The target was a GGDEF domain-containing protein from Betaproteobacteria, possibly represented here by a single domain. The site lay across several strands, their connecting loops and the flanking helices, and offered both hydrophobic and charged surface to a nanobody.

Target sequence: MSQALAQSERSGQYGAVIYLDLDNFKPLNDQHGHLAGDMLLQAVARRLEHCIREQDTVARLGGDEFVVLLVNVAENLENATILATQVAERILRDLSKRYVLILEEHGKASHQVEHFCSASLGMTLFPPCELDGEMILQRADHAMYQAKSGGRNQLRIADVGS

Starting nanobody: EVQLVESGGGLVQAGGSLGLSCSASGLTSDLLMMGWYRQAPGKQREFVARIGLGGRIKYADTVKGRFTISRDNAKNTVYLQMNSLKPEDTAVYYCSSTTWGGEEYWGQGTLVTVSS

Here is the predicted structure of the unmutated complex.
Amino acid sequence: MSQALAQSERSGQYGAVIYLDLDNFKPLNDQHGHLAGDMLLQAVARRLEHCIREQDTVARLGGDEFVVLLVNVAENLENATILATQVAERILRDLSKRYVLILEEHGKASHQVEHFCSASLGMTLFPPCELDGEMILQRADHAMYQAKSGGRNQLRIADVGS
Amino acid sequence: EVQLVESGGGLVQAGGSLGLSCSASGLTSDLLMMGWYRQAPGKQREFVARIGLGGRIKYADTVKGRFTISRDNAKNTVYLQMNSLKPEDTAVYYCSSTTWGGEEYWGQGTLVTVSS
């Protein structure tokens, strides 16, 4: 049983999981190499950390995928959805801002690469008693794929009641 | 506070098969993702495969169709079945994991040598 998910049970408050995938990551690697890609992913992680509270967490799953866990969001589903949506929309805005990557190459002076990317986000809320981390991730993942097929650069929220 | 230990590496002829495993110990209830990376001599570490807690699997293009990753949540163990091995698969294979809290853990690695 996950200790992070159990925190919501003890508090009596809903949590949220945001599953995200970067929309334009592969072209950066193809054009400027894996070092540029790694620098972008580090910048993304830093921006995500600035969008959340100390008790919330960011986990990188590898490649261009991240999971954000929001704990102790609100006591009821409606309020939790509003507050978690505000966080997710801040993430969307901040991740779409310009990236400036400074690359150093063998035998050459450093140079600067500018990159823009967006993210596709899927979010699900979970009640205080929910302890099934696999199901929570599956719901957020499915919503994230809906964001990708809906045009990318957007948030989709999973139906918790269905 | 998670420890990862790889096993199953060794010497195998090209075209052969080898199975790797990675056992996790410690606070394993927090494991969000487990996966495999490899590093050939003189090269950068590269992604091989990963499997998330929700069952989502990803492979590097260079191993698709030949390698299979699986996970046993009851044993906190991830497996990598490697078939149709090629000399270019020779590398130290590292197990990795990420927790819900965002902490990343790595094993010490296990050497796989594929002879021609």
């Amino acid at each position: 049983m996950s200790q992070a998910l159990a925190q919501s049970e003890r508090s009596g408050q809903y949590g949220a999981v945001i599953y995200l995938d970067l929309d334009n990551f592969k072209p950066l690697n193809d054009q400027h190499g894996h070092l540029a890609g790694d620098m972008l992913l580090q910048a993304v992680a830093r921006r995500l950390e600035h969008c959340i509270r100390e008790q919330d967490t960011v986990a990188r799953l590898g490649g261009d995928e991240f999971v954000v866990l929001l704990v102790n969001v609100a006591e009821n589903l409606e309020n939790a959805t509003i507050l978690a949506t505000q966080v997710a929309e801040r993430i969307l805005r901040d991740l779409s801002k310009r990236y400036v990557l400074i690359l150093e190459e063998h035998g050459k002076a450093s140079h600067q690469v500018e990159h823009f990317c967006s993210a596709s986000l899927g979010m699900t809320l979970f009640p205080p008693c929910e302890l099934d981390g696999e199901m929570i991730l599956q719901r957020a993942d499915h919503a994230m794929y809906q964001a990708k097929s809906g045009g990318r650069n957007q948030l989709r929220i999973a139906d918790v009641g269905s | 506070e998670v420890q990862l230990v790889e096993s199953g590496g060794g010497l195998v002829q090209a075209g052969g098969s080898l199975g790797l495993s990675c056992s996790a110990s410690g606070l394993t209830s927090d494991l969000l993702m487990m996966g495999w990376y490899r590093q050939a001599p003189g090269k950068q570490r590269e992604f091989v495969a990963r499997i998330g807690l929700g069952g989502r699997i990803k492979y590097a293009d260079t191993v698709k169709g030949r390698f299979t990753i699986s996970r046993d949540n009851a044993k906190n163990t991830v497996y990598l079945q490697m078939n149709s091995l090629k000399p270019e698969d020779t590398a130290v294979y590292y197990c990795s994991s990420t927790t819900w809290g965002g902490e990343e853990y790595w094993g010490q690695g296990t050497l796989v040598t594929v002879s021609s």

Residues are numbered sequentially along each chain, not by an antibody scheme. All structures were predicted, and each mutation's effect was inferred from the modelled interface rather than measured. Each mutant was compared with the template, the best design up to that point.

The first mutant, D30S with L31I and L32I in CDR1, ranked far lower than the starting design. Asp30 had hydrogen-bonded to the target's Ser2, Leu32 had rested against Leu61, Val67 and Leu137, and Leu31 had made no lasting contact. The mutant could not be placed reliably, so no single mutation could be blamed.

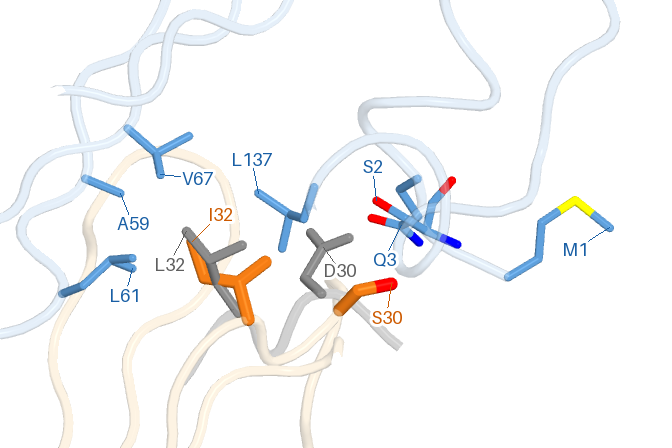
L32I and D30S laid onto the template's pose near target Ser2, Leu61, Val67 and Leu137, with old side chains gray, new ones orange and target residues blue. The close-ups each come from a single predicted structure, whose polar contacts are dashed; some don't hold up in repeat predictions, and the text doesn't count them.

With L32I alone, predicted binding was much stronger, and this became the template. Of the leucine's hydrophobic partners, Ile32 kept only the target's Leu61, so the contacts did not explain the gain. Perhaps the β-branched side chain set CDR1 in a better conformation.

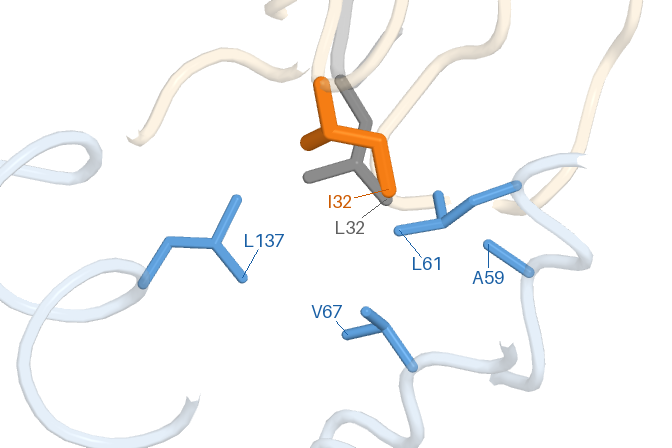
L32I beside target Leu61, Val67 and Leu137.

G101L in CDR3 was computed to be strongly unfavorable. Gly101 had grazed the target's Thr57 and Val58, and leucine added only a glancing approach to Gln3. The loop may have needed glycine's small size or backbone freedom.

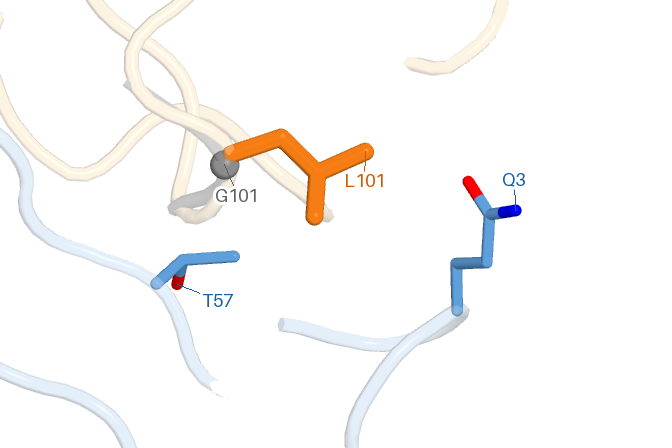
G101L near target Gln3 and Thr57.

Predicted affinity decreased sharply with D30G, L53T and G54K, and no dependable pose emerged. These mutations removed the side chain lying against the target's Ser2, shrank the one covering Gly133 and Glu134, and put a long lysine where the glycine backbone had bonded to Gln138.

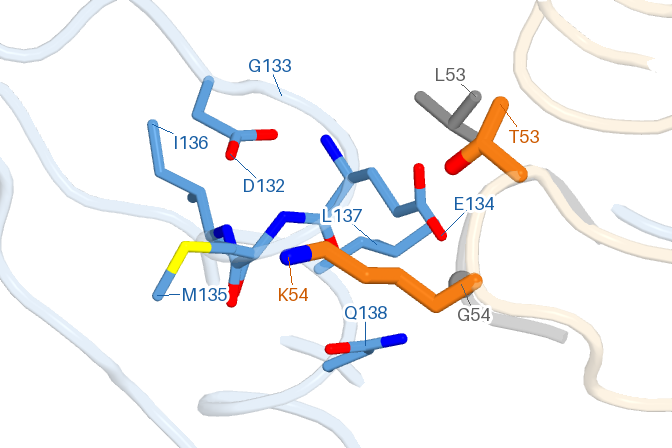
L53T and G54K laid onto the template's pose near target Gly133, Glu134, Leu137 and Gln138.

W100F in CDR3 ranked far lower. The tryptophan had reached the target's Ser2, Val17, Val67, Leu69, Gly133 and Leu137, with its backbone bonded to Thr57. Phenylalanine gave no trustworthy complex, suggesting that a smaller aromatic ring could not fill this broad hydrophobic pocket.

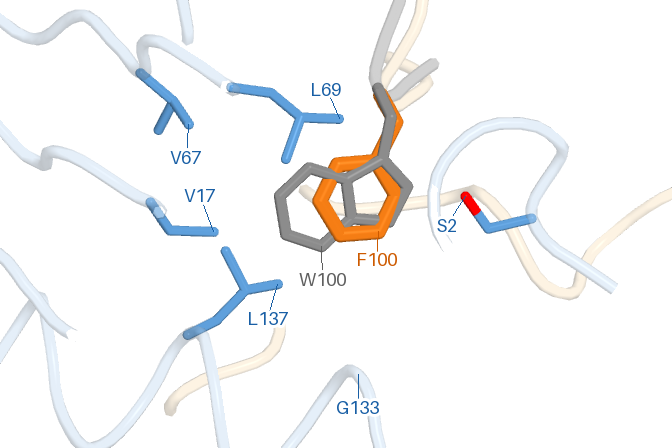
W100F among target Val17, Val67, Leu69 and Leu137.

The combination of M33N, R50S and L53I was computed to be favorable and was carried forward. Asn33 stayed against the target's Leu61 and added a hydrogen bond to its backbone. Ser50 kept arginine's bond to that backbone but gave up Gly62 and the Glu65 salt bridge, while Ile53 extended its reach from Gly133 and Glu134 to Leu137. The nanobody's Ile32 now met Val67, and its framework Phe47 settled on Gly62 and Gly63, possibly using room the arginine had vacated.

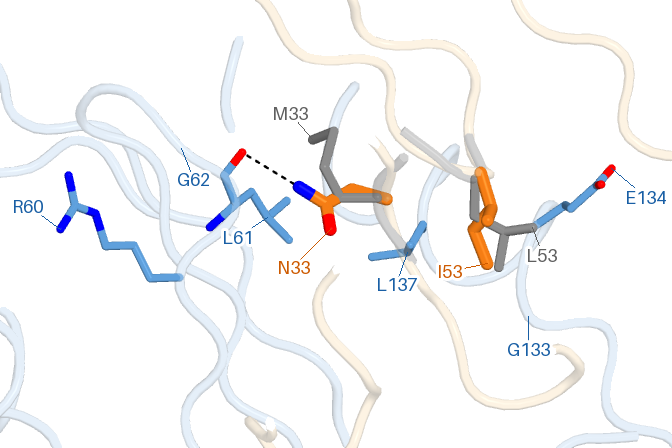
L53I and M33N with target Leu61, Gly62, Gly133, Glu134 and Leu137.

G101V made predicted binding much weaker. Valine pressed on the target's Thr57, which glycine had only brushed, and the nanobody's Ile32 lost Val67. As with leucine, bulk here seemed to cost more than it contributed.

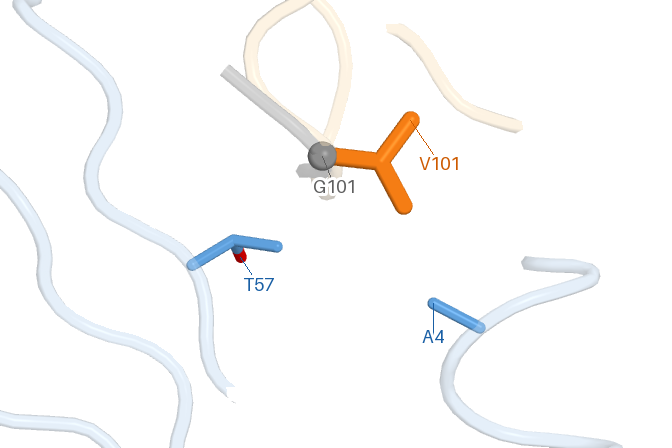
G101V near target Ala4 and Thr57.

D30S, N33M and S50Y together left the ranking essentially unchanged, and the template stayed. Ser30 lost aspartate's hydrogen bonds to the target's Ser2 and Gln3, and Met33 lost the bond to the Leu61 backbone. Tyr50 traded its own bond there for bonds to Tyr19 and Glu65, and lay across Leu61 and Gly62. Gains and losses may have cancelled.

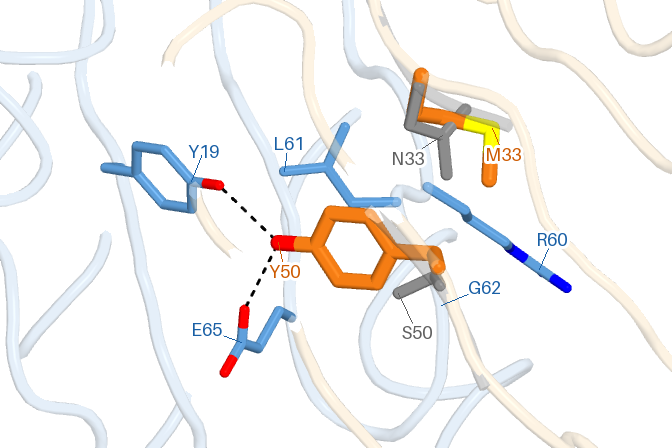
S50Y and N33M beside target Tyr19, Leu61, Gly62 and Glu65.

G54P, R56H and W100S decreased predicted affinity greatly, leaving the pose unresolved. Proline lacks the backbone NH that could bond to the target's Gln138, histidine was a poor substitute for arginine's salt bridges to Glu65 and Asp141, and serine could hardly fill the tryptophan pocket. Any of these might have sufficed.

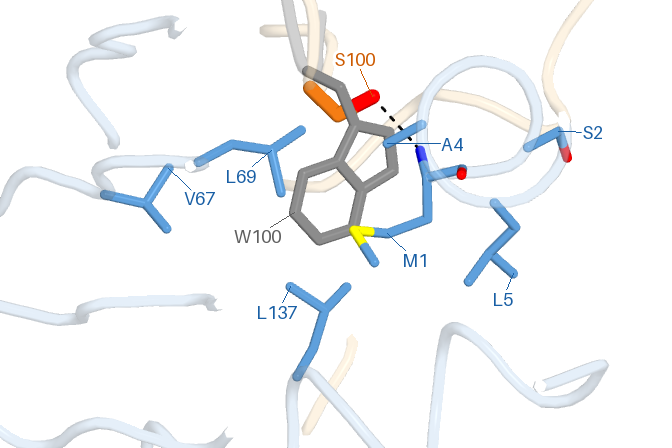
W100S amid target Leu5, Val67, Leu69 and Leu137.

The reversion S50R ranked lower. Arginine kept serine's bond to the target's Leu61 backbone and added a hydrogen bond to Tyr19 and a salt bridge to Glu65, but the nanobody's Ile32 came away from Val67 and Leu137. The added polar contacts apparently did not repay the disturbed hydrophobic packing.

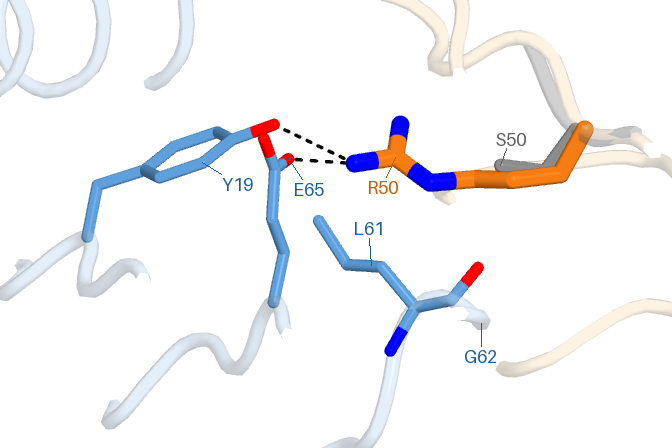
S50R with target Tyr19, Leu61, Gly62 and Glu65.

The mutant carrying D30I, I53H and G101L was computed to be highly unfavorable and had no reliable pose. It removed the carboxylate that bonded to the target's Ser2 and Gln3 and put a polar ring where isoleucine had met Leu137. It also included G101L, already costly alone on an earlier template.

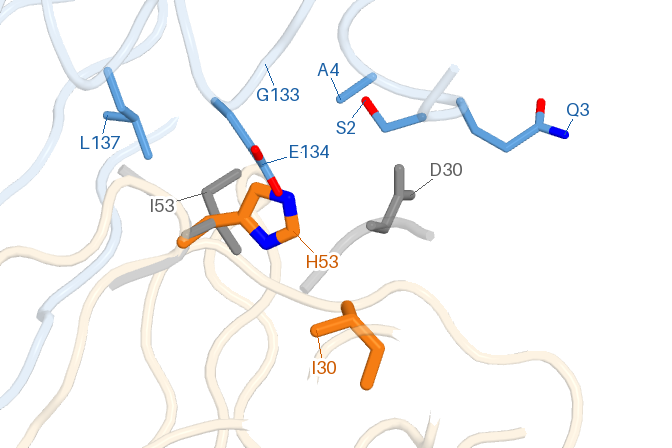
I53H and D30I laid onto the template's pose near target Ser2, Gln3, Gly133, Glu134 and Leu137.

Predicted affinity increased with N33M, G52L and G54N, giving a new template. Gly52 had made no consistent contact, whereas Leu52 nestled against the target's Tyr19, Leu61 and Leu137. Asn54 replaced glycine's backbone bond to Gln138 with hydrogen bonds to both Gln138 and Asp141, and Met33 held Leu61 without asparagine's hydrogen bond. Filling space at the two CDR2 glycines plausibly helped, though neither mutation was tested alone.

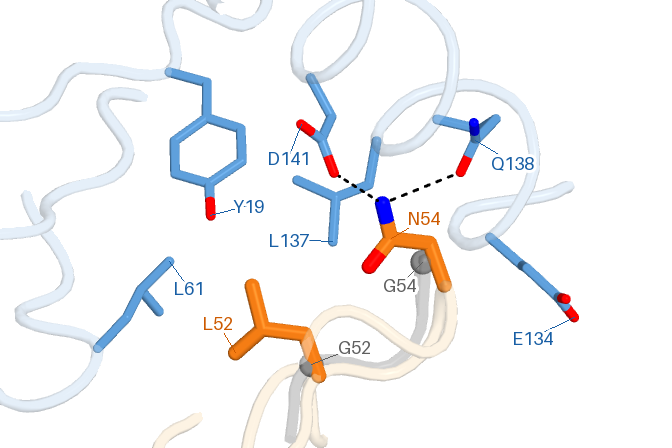
G54N and G52L against target Tyr19, Leu61, Leu137, Gln138 and Asp141.

For S29Q, D30E and M33Y, predicted binding was weaker. Gln29 left the target's Met1 for Gln3, and Glu30 lost the hydrogen bonds to Ser2 and Gln3, so the longer side chains seemed to fit the N-terminus poorly. Tyr33 spread from Leu61 onto Gly62, which the nanobody's Phe47 no longer reached.

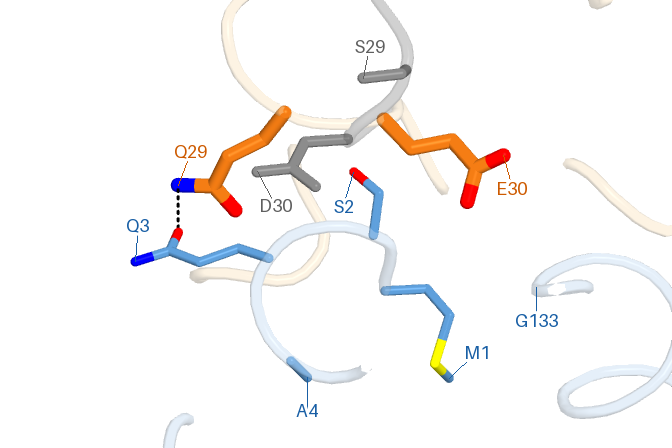
D30E and S29Q near target Met1, Ser2 and Gln3.

D30Q ranked about level with the template and was not kept. Glutamine lost the bond to the target's Gln3 but still lay on Ser2 and bonded to its backbone, suggesting that a negative charge was dispensable here.

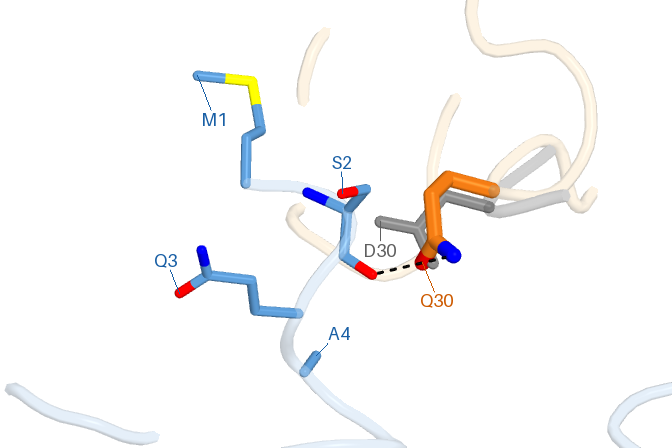
D30Q beside target Ser2 and Gln3.

E104T in CDR3 was computed to be roughly neutral, and the template again stood. Glutamate had only skimmed the target's Arg60 and threonine made no regular contact, consistent with a position outside the working interface.

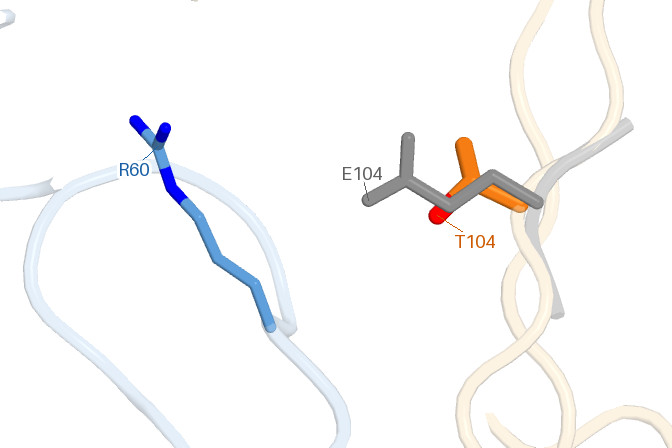
E104T near target Arg60.

S29K, K58T and G101D ranked lower as a set. Lys29 stayed on the target's Met1 but lost serine's hydrogen bond, Thr58 gave up lysine's salt bridges to Asp64 and Glu65, and Asp101, like glycine, scarcely met the target. The lost charge pairing was a plausible cause, but so was replacing Gly101.

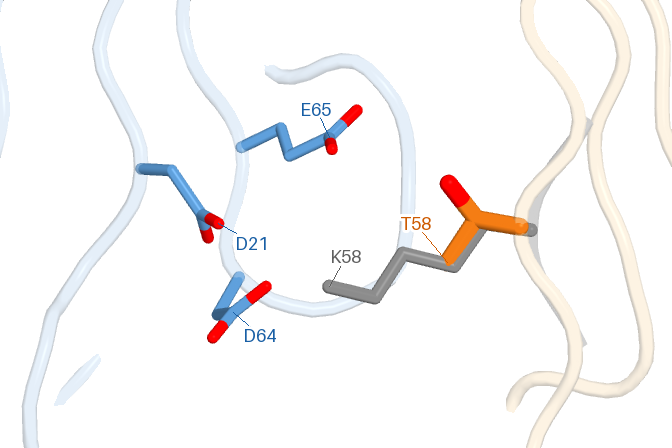
K58T near target Asp21, Asp64 and Glu65.

With L52W, I53Y and K58Y, predicted binding became far weaker and no credible pose remained. Large rings replaced the aliphatic side chains around the target's Leu137, probably crowding that surface, and tyrosine could not reproduce lysine's salt bridges to Asp64 and Glu65.

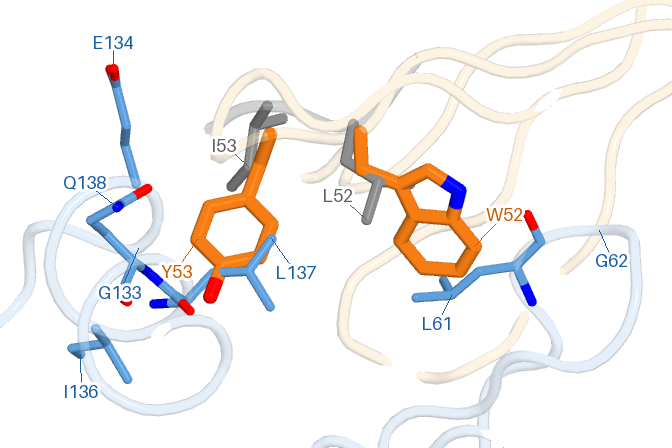
I53Y and L52W laid onto the template's pose near target Leu61, Gly133, Glu134 and Leu137.

The best design was therefore the template that had gained N33M, G52L and G54N. It differed from the start by L32I, R50S, G52L, L53I and G54N, ranked far higher, and had a confidently predicted interface.

Final nanobody: EVQLVESGGGLVQAGGSLGLSCSASGLTSDLIMMGWYRQAPGKQREFVASILINGRIKYADTVKGRFTISRDNAKNTVYLQMNSLKPEDTAVYYCSSTTWGGEEYWGQGTLVTVSS

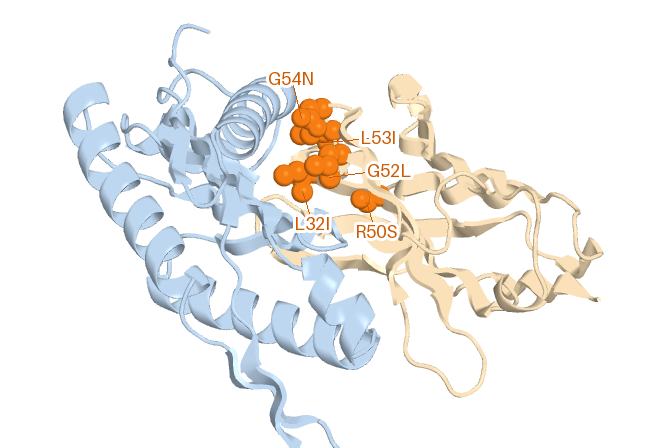
The whole final complex, with the target pale blue, the nanobody pale orange and side chains that differ from the start as orange spheres.

Overall, the predictions favored a snug hydrophobic center: the nanobody's Trp100 against the target's Leu5, Val17, Val67 and Leu137, and its aliphatic Ile32, Met33, Leu52 and Ile53 over the surface around Leu61 and Leu137. Around that center, the best model matched polar groups, pairing the nanobody's Asn54 with Gln138 and Asp141, Arg56 with Tyr19, Asp141 and Tyr145, and Lys58 with Asp64 and Glu65. Ser29 and either aspartate or glutamine at nanobody position 30 suited the target's N-terminus, while position 104 seemed to matter little.

The predictions argued against shrinking Trp100, replacing Gly101 with a bulky residue, or restoring arginine at position 50 in place of serine, despite its salt bridge. Aromatic residues at 52 and 53 and the loss of positive charge at 56 or 58 also looked unpromising, although those were tested only alongside other mutations.